The target was a pentapeptide repeat-containing protein from Chloroflexota. Its binding site lay near the amino terminus, on a short helix and the surrounding loops.

Target sequence: MAELTAWQIYDLLNRRGGPLWLSGCDLSAAHLRGAHLVEADLSFANLQRANLAGANLERANLSGADLEGADLSGANLVGANLTGARLMRANLTGANLRDALVNRADLTEALLVDANLRNAHFVESTLVRADLGDANALKAVFKGADLSGANLTNANCSNANFFDARLDDAVLDGAHLRGAMKPNGDIYP

The starting design was a helical minibinder of 91 residues: SHRLRELEERFKKVLKKGRFTPEMLEFVEDLIEYSKKVLPKIKDPDDRENYKEQIEILERVAKAEDKEKLRQEAIIAINYLFLYMRQLERQ

Predicted starting complex, target first:
Amino acid sequence: MAELTAWQIYDLLNRRGGPLWLSGCDLSAAHLRGAHLVEADLSFANLQRANLAGANLERANLSGADLEGADLSGANLVGANLTGARLMRANLTGANLRDALVNRADLTEALLVDANLRNAHFVESTLVRADLGDANALKAVFKGADLSGANLTNANCSNANFFDARLDDAVLDGAHLRGAMKPNGDIYP
Amino acid sequence: SHRLRELEERFKKVLKKGRFTPEMLEFVEDLIEYSKKVLPKIKDPDDRENYKEQIEILERVAKAEDKEKLRQEAIIAINYLFLYMRQLERQ
Repeated sequence: MAELTAWQIYDLLNRRGGPLWLSGCDLSAAHLRGAHLVEADLSFANLQRANLAGANLERANLSGADLEGADLSGANLVGANLTGARLMRANLTGANLRDALVNRADLTEALLVDANLRNAHFVESTLVRADLGDANALKAVFKGADLSGANLTNANCSNANFFDARLDDAVLDGAHLRGAMKPNGDIYP
Repeated sequence: SHRLRELEERFKKVLKKGRFTPEMLEFVEDLIEYSKKVLPKIKDPDDRENYKEQIEILERVAKAEDKEKLRQEAIIAINYLFLYMRQLERQ
């Protein structure tokens, strides 16, 4: 089922006919490496363990999608909507999430190493034990997010908003925090 | 075209319902009718055959007893049909 669906999706993409509307479709374990999914509607799609490495998902709607264990390494997610997405153990290494909406998403144990999170919104998201090492989180919004145990080693968190976030046991070694808002509302110097 | 935009907006609305509703059936039946009118305009033989196959898929879905089981297959066929219709507009 997912195997045939992936073939059809790939065939559609090769025809370059504009955005695909695939809300609620089962694309689990689909082989979509490098797929051109700009502005696709993948809301509530099952993308568990899908290979989306290097895919172009710019401004795609992934709200409510299940991306658990998916490979999104190096993907272009600029301006994508990931609100309420399930991203547990997803690989977002080197992904570009600039301006993405990732509110109320579950990123437990997700890999965000070297990711571009500039201006991304993680309002009320779960990033428990997520790895944001070396990520660029300039002006990212983590308001109300749970970053307990997250790795922020060497991350650029300048001007980021951590108001009401949980940072219990988070690793901040080498992180740049100038201008960031602390969980209590104070500003890092 | 105005007709294509109208059909696209209807599709987005029926998709948001998350199930194969009577509204989705009405949409599918209308899309079949419109798609048959467009079919003669598709010049490439391989594209024309694939387009025709998508219409046949939707016809089977419209007549199926358990349409919900075929919802995903219908969605894919509809995407194919819209792809071809958009391509024709760009000529």

All structures and binding effects described here were computed, and none was measured. The binder's first helix rested against target Trp21, while its fourth ran past target Gln8, Leu12, Arg15 and Leu22. Each round tested one swap on the working design, meaning the best design so far, and only improvements were carried forward.

## Round 1: R86N

Binder Arg86, on helix 4, hydrogen-bonded to the backbone of target Gly17 and Pro19 and lay against Trp21. With R86N applied, predicted binding was roughly maintained. Asn86 only grazed target Gly17, suggesting that the arginine's contacts were dispensable at this stage.

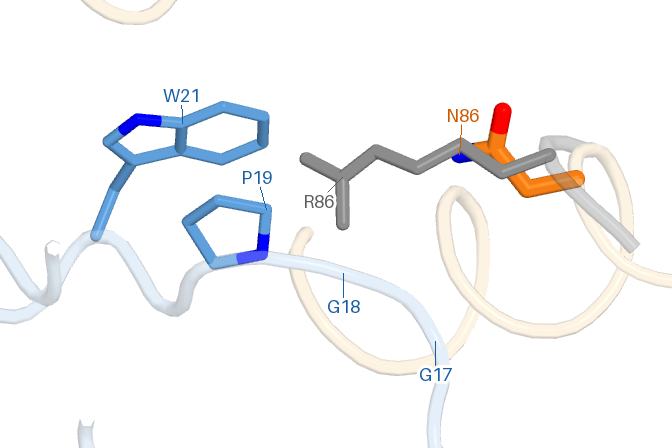
R86N near target Gly17, Pro19 and Trp21, with the old side chain gray, the new one orange and target residues blue. These views use one predicted model apiece and draw its polar contacts as dashes; the text goes by what most predictions agree on, which may be fewer bonds.

## Round 2: K12V

Binder Lys12, on helix 1, leaned on target Trp21. The K12V mutant was predicted to be about affinity-neutral. Valine also met the ring, perhaps standing in for lysine's hydrocarbon stem.

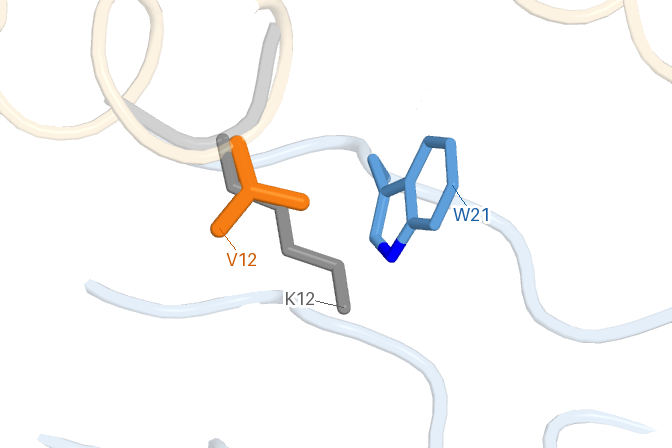
K12V beside target Trp21.

## Round 3: N79R

Binder Asn79, on helix 4, touched target Trp21 and hydrogen-bonded to its backbone. Swapping in N79R gave a far weaker predicted binder. No reliable pose emerged, possibly because arginine was too long to fit where the small amide had bonded.

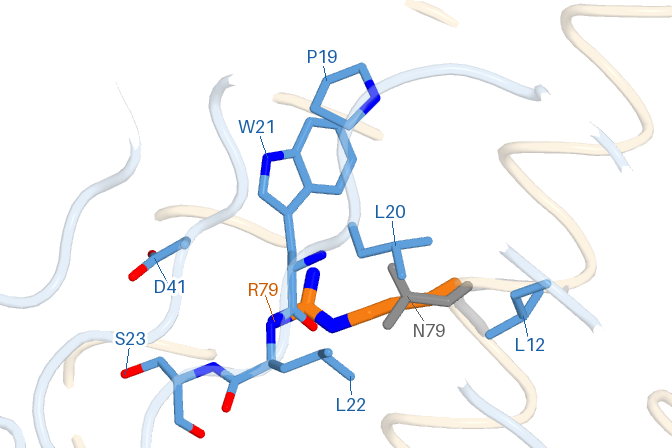
N79R laid onto the earlier design's pose, near target Leu12, Leu20 and Trp21.

## Round 4: N79I

Isoleucine next replaced the same asparagine, the partner of target Trp21. With N79I applied, predicted binding was greatly reduced. The binder again could not be placed with confidence. Isoleucine's side chain cannot form hydrogen bonds, so it may have left the target backbone unsatisfied.

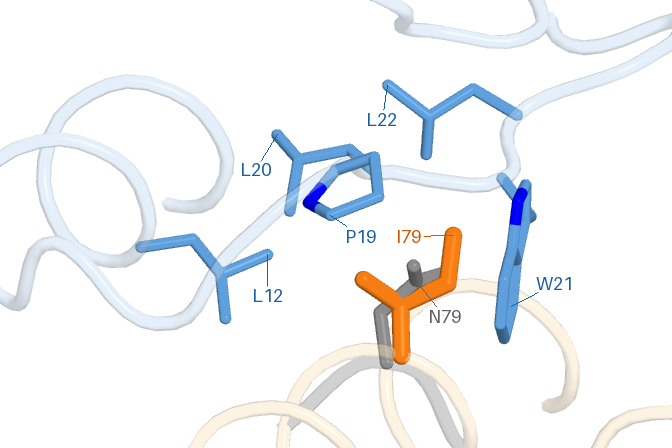
N79I laid onto the earlier design's pose, near target Leu20, Trp21 and Leu22.

## Round 5: F27L

Binder Phe27, on helix 2, had no consistent contact with the target. The prediction classed F27L as roughly affinity-neutral. Leucine also stayed clear of the interface, which probably explained the lack of effect.

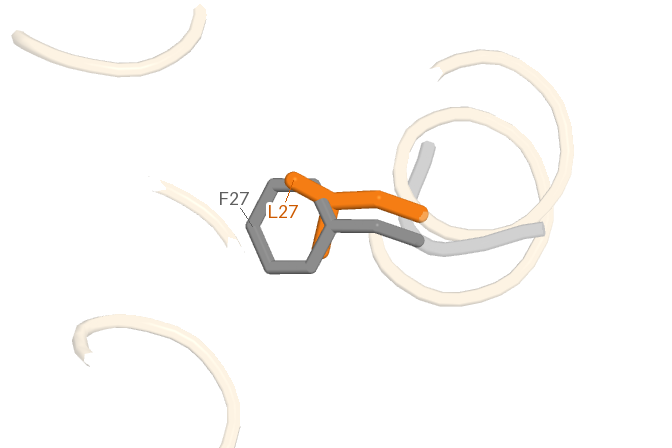
F27L, with no target residue close enough to draw.

## Round 6: I76F

Binder Ile76, on helix 4, rested against target Gln8. Swapping in I76F produced a stronger predicted binder, which became the working design. Phe76 reached target Leu4, Leu12, Leu22 and Leu27, and binder Asn79 gained contact with target Leu20. Burying the ring among leucines apparently outweighed the loss of a salt bridge between binder Asp47 and target Arg15.

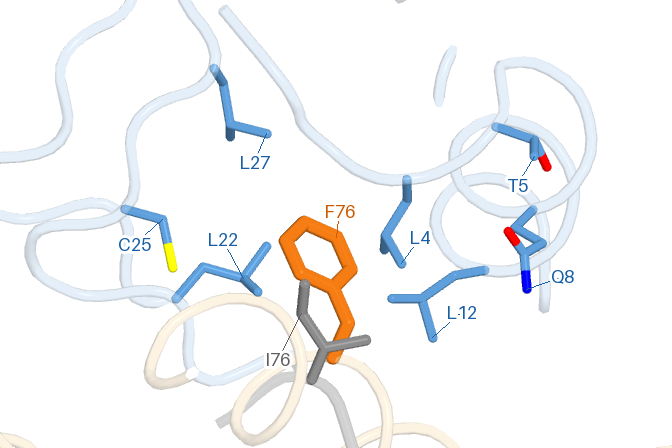
I76F among target Leu4, Gln8, Leu12, Leu22 and Leu27.

## Round 7: E73D

Binder Glu73, on helix 4, lacked a regular partner on the target. With E73D applied, predicted binding was enhanced, and the swap was kept. Asp73 only brushed target Met1, Ala2 and Leu4. The shorter acid may have accommodated this terminal stretch better, though such faint contacts explained little.

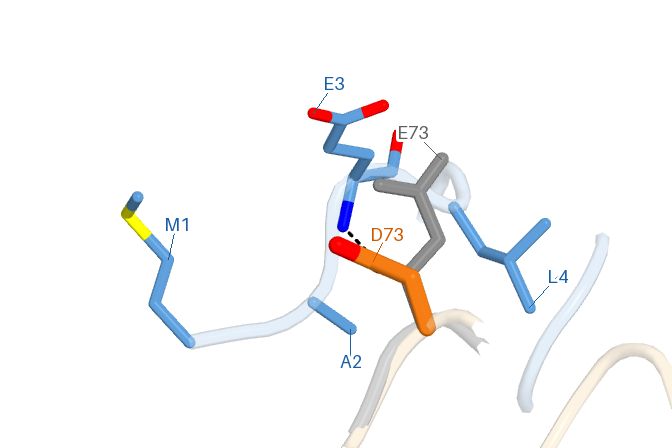
E73D near target Met1, Ala2, Glu3 and Leu4.

## Round 8: I75R

Binder Ile75, on helix 4, sat against target Leu22 and Cys25. The I75R mutant was computed to be strongly affinity-reducing. It had no dependable pose, plausibly because a long, charged side chain suited this nonpolar patch poorly.

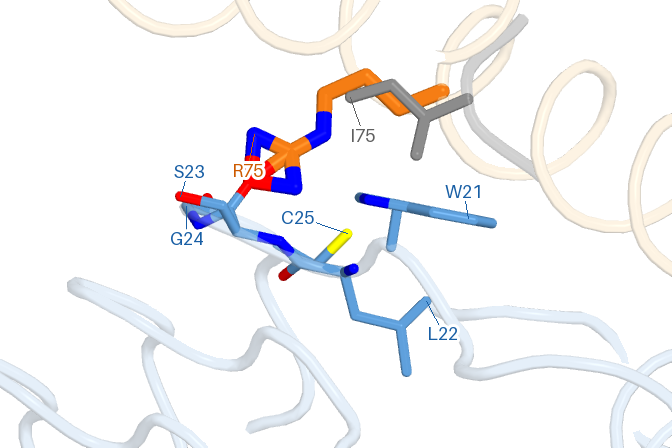
I75R near target Leu22 and Cys25.

## Round 9: N79I

Binder Asn79 now touched target Leu12 and Leu20 while still bonding to the Trp21 backbone. Swapping in N79I here left a far weaker predicted binder. Its placement was uncertain, and the nearby leucines apparently could not compensate for the missing amide.

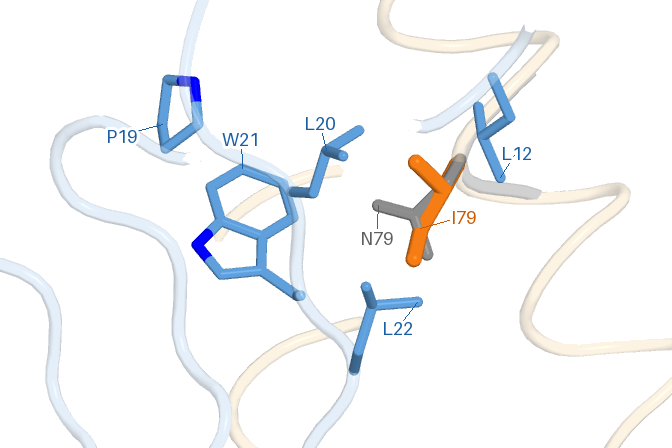
N79I laid onto the earlier design's pose, near target Leu12, Leu20 and Trp21.

## Round 10: N79D

Aspartate then replaced binder Asn79 at its contact with the target Trp21 backbone. With N79D applied, predicted binding fell sharply. No convincing pose was found. Aspartate has nearly asparagine's shape but is charged and lacks its hydrogen-bond donor, so all three replacements pointed to a need for a small, neutral amide.

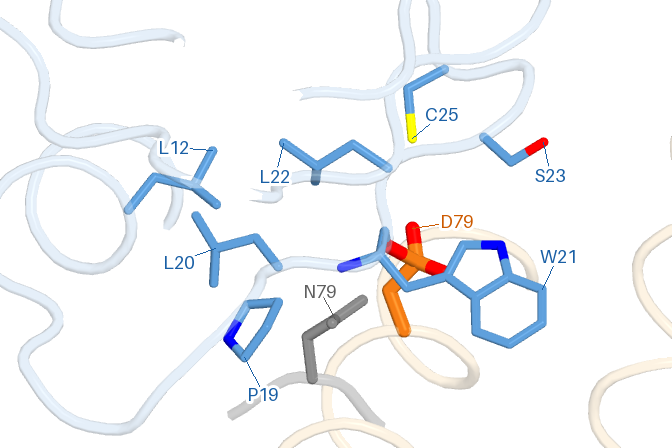
N79D near target Leu12, Leu20 and Trp21.

## Round 11: V61I

Binder Val61, on helix 3, made no lasting target contact. The V61I mutant was predicted to be affinity-enhancing and became the working design. Ile61 itself scarcely reached target Ala2, but binder Ile57 now met target Leu4, and binder Arg60 lay against target Met1 and hydrogen-bonded to its backbone. The extra carbon may have acted indirectly, settling helix 3 against the target's terminus.

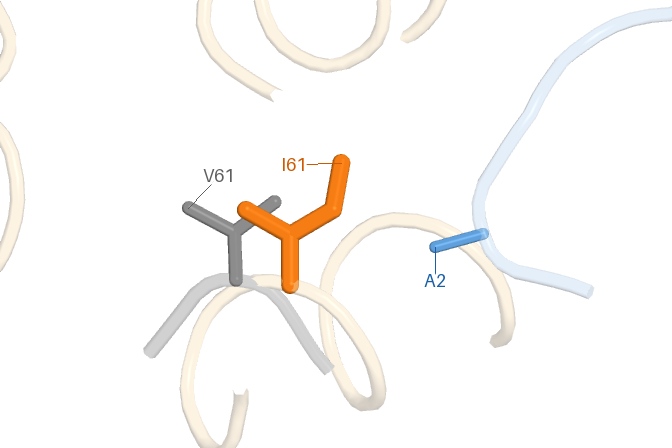
V61I near target Ala2.

## Round 12: D73E

Binder Asp73 by now hydrogen-bonded to the backbone of target Leu4 and touched both Leu4 and Glu3, despite sharing the latter's charge. Swapping in D73E made a far weaker predicted binder. Glutamate only skimmed Leu4, binder Ile57 lost target Ala2 and Leu4, and binder Glu53 lost its hydrogen bond to target Gln8. One extra methylene probably spoiled the backbone bond and disturbed its surroundings.

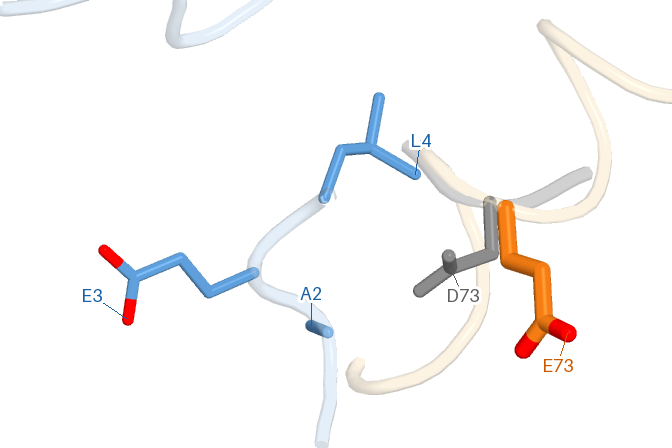
D73E beside target Ala2, Glu3 and Leu4.

## Round 13: F76I

Binder Phe76 nestled among target Leu4, Ile9, Leu12, Leu22 and Leu27. With F76I applied, predicted binding was greatly reduced. Isoleucine retained only Ile9, and helix 3 lost contacts with target Met1, Ala2 and Gln8. The smaller side chain seemingly underfilled the pocket.

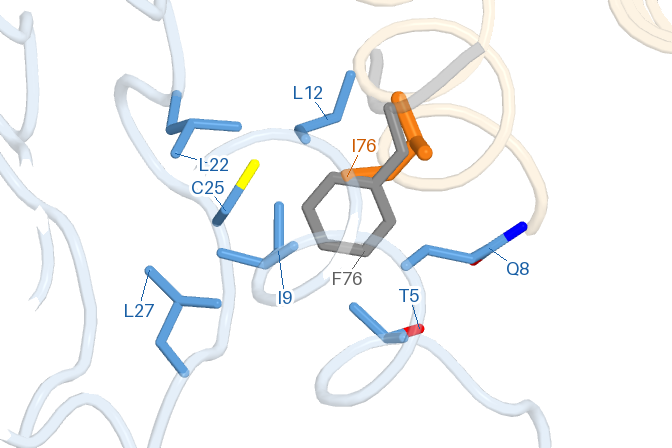
F76I among target Ile9, Leu12, Leu22 and Leu27.

## Round 14: R60I

Binder Arg60, on helix 3, held target Met1 through packing and a backbone hydrogen bond. The prediction classed R60I as strongly affinity-reducing. Ile60 made no persistent target contact, probably lacking arginine's reach and donor groups. Binder Glu53, Ile57 and Leu70 also lost contacts, although binder Leu83 gained one with target Leu12.

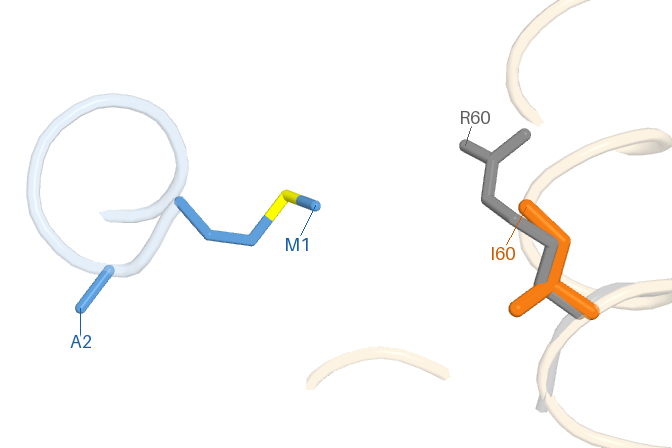
R60I near target Met1 and Ala2.

## Round 15: K12V

Binder Lys12 still leaned on target Trp21. Swapping in K12V this time gave a weaker predicted binder. Valine kept the ring contact, so local packing did not explain the decline, but binder Ile57 lost target Ala2 and binder Arg60 lost target Met1. Those contacts had been absent in round 2, which might explain why the same swap was neutral then.

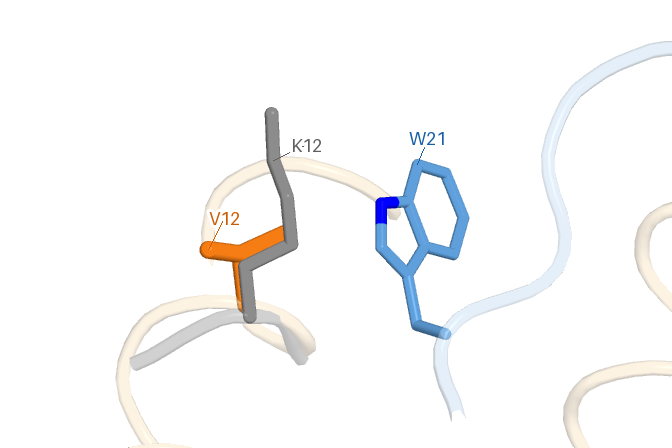
K12V beside target Trp21.

## Round 16: I75F

Binder Ile75 remained against target Leu22 and Cys25. With I75F applied, predicted binding dropped steeply. No trustworthy pose resulted. Together with the arginine result, this suggested that the patch had little room for a larger side chain, even a nonpolar one.

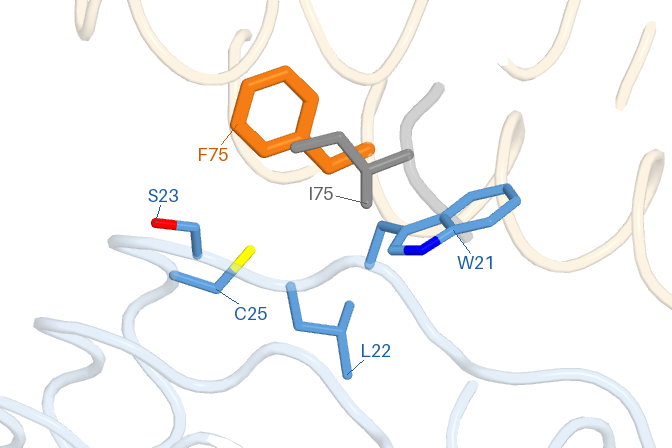
I75F near target Leu22 and Cys25.

## Round 17: F76Y

The F76Y swap added a hydroxyl to binder Phe76, which lay among target Ile9 and the neighboring leucines. The mutant was computed to be strongly affinity-reducing. Tyr76 hydrogen-bonded to target Asp11 and touched Leu4, Gln8 and Leu12, but left Ile9, Leu22 and Leu27. The hydroxyl likely drew the ring toward polar partners. Helix 3 lost contacts too, and gains elsewhere, including a salt bridge from binder Lys16 to target Asp41, did not compensate.

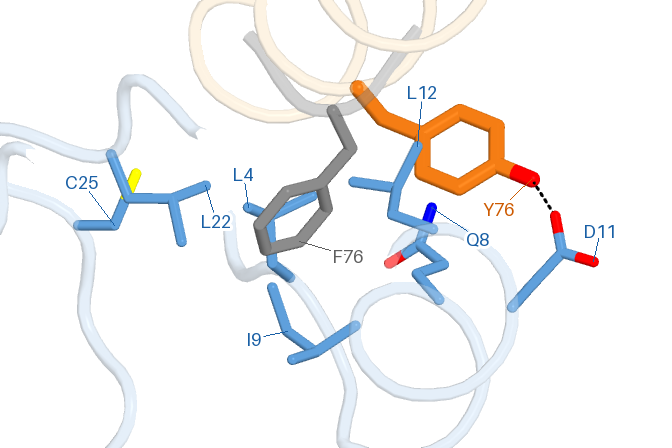
F76Y among target Leu4, Gln8, Asp11 and Leu12.

## Round 18: Y84E

Binder Tyr84, on helix 4, lightly touched target Arg15. Swapping in Y84E yielded a far weaker predicted binder. Glu84 formed a salt bridge with Arg15, while binder Arg60 left target Met1 to pair with target Glu3, and binder Ile57 shifted from target Ala2 to Glu3. The new charge pairs were apparently worth less than the arrangement they replaced.

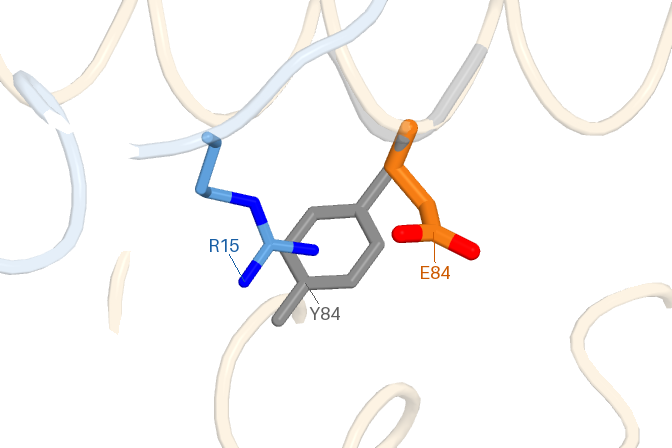
Y84E beside target Arg15.

## What the target wanted

The best design came from round 11 and carried I76F, E73D and V61I. It was predicted to bind far better than the start, with a confidently modelled interface.

Final sequence: SHRLRELEERFKKVLKKGRFTPEMLEFVEDLIEYSKKVLPKIKDPDDRENYKEQIEILERIAKAEDKEKLRQDAIFAINYLFLYMRQLERQ

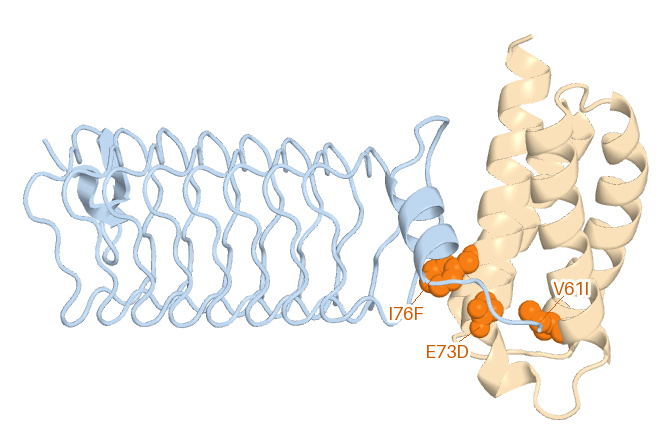
The final complex, with the target pale blue, the binder pale orange and side chains that differ from the start as orange spheres.

The predictions favored three anchors on binder helix 4: phenylalanine at 76 for the target's leucine-rich pocket, compact isoleucine at 75 against target Leu22 and Cys25, and asparagine at 79 for the target Trp21 backbone. Helix 1 covered that tryptophan, with lysine ultimately preferred to valine at binder position 12. Along the target's amino terminus, they favored a short aspartate at binder position 73, a long, hydrogen-bonding arginine at 60 and isoleucine at 61.

They argued against enlarging binder position 75, shrinking or hydroxylating 76, replacing the amide at 79 and putting glutamate at 84. Nonpolar fit and bonds to the target backbone appeared to matter more here than added salt bridges.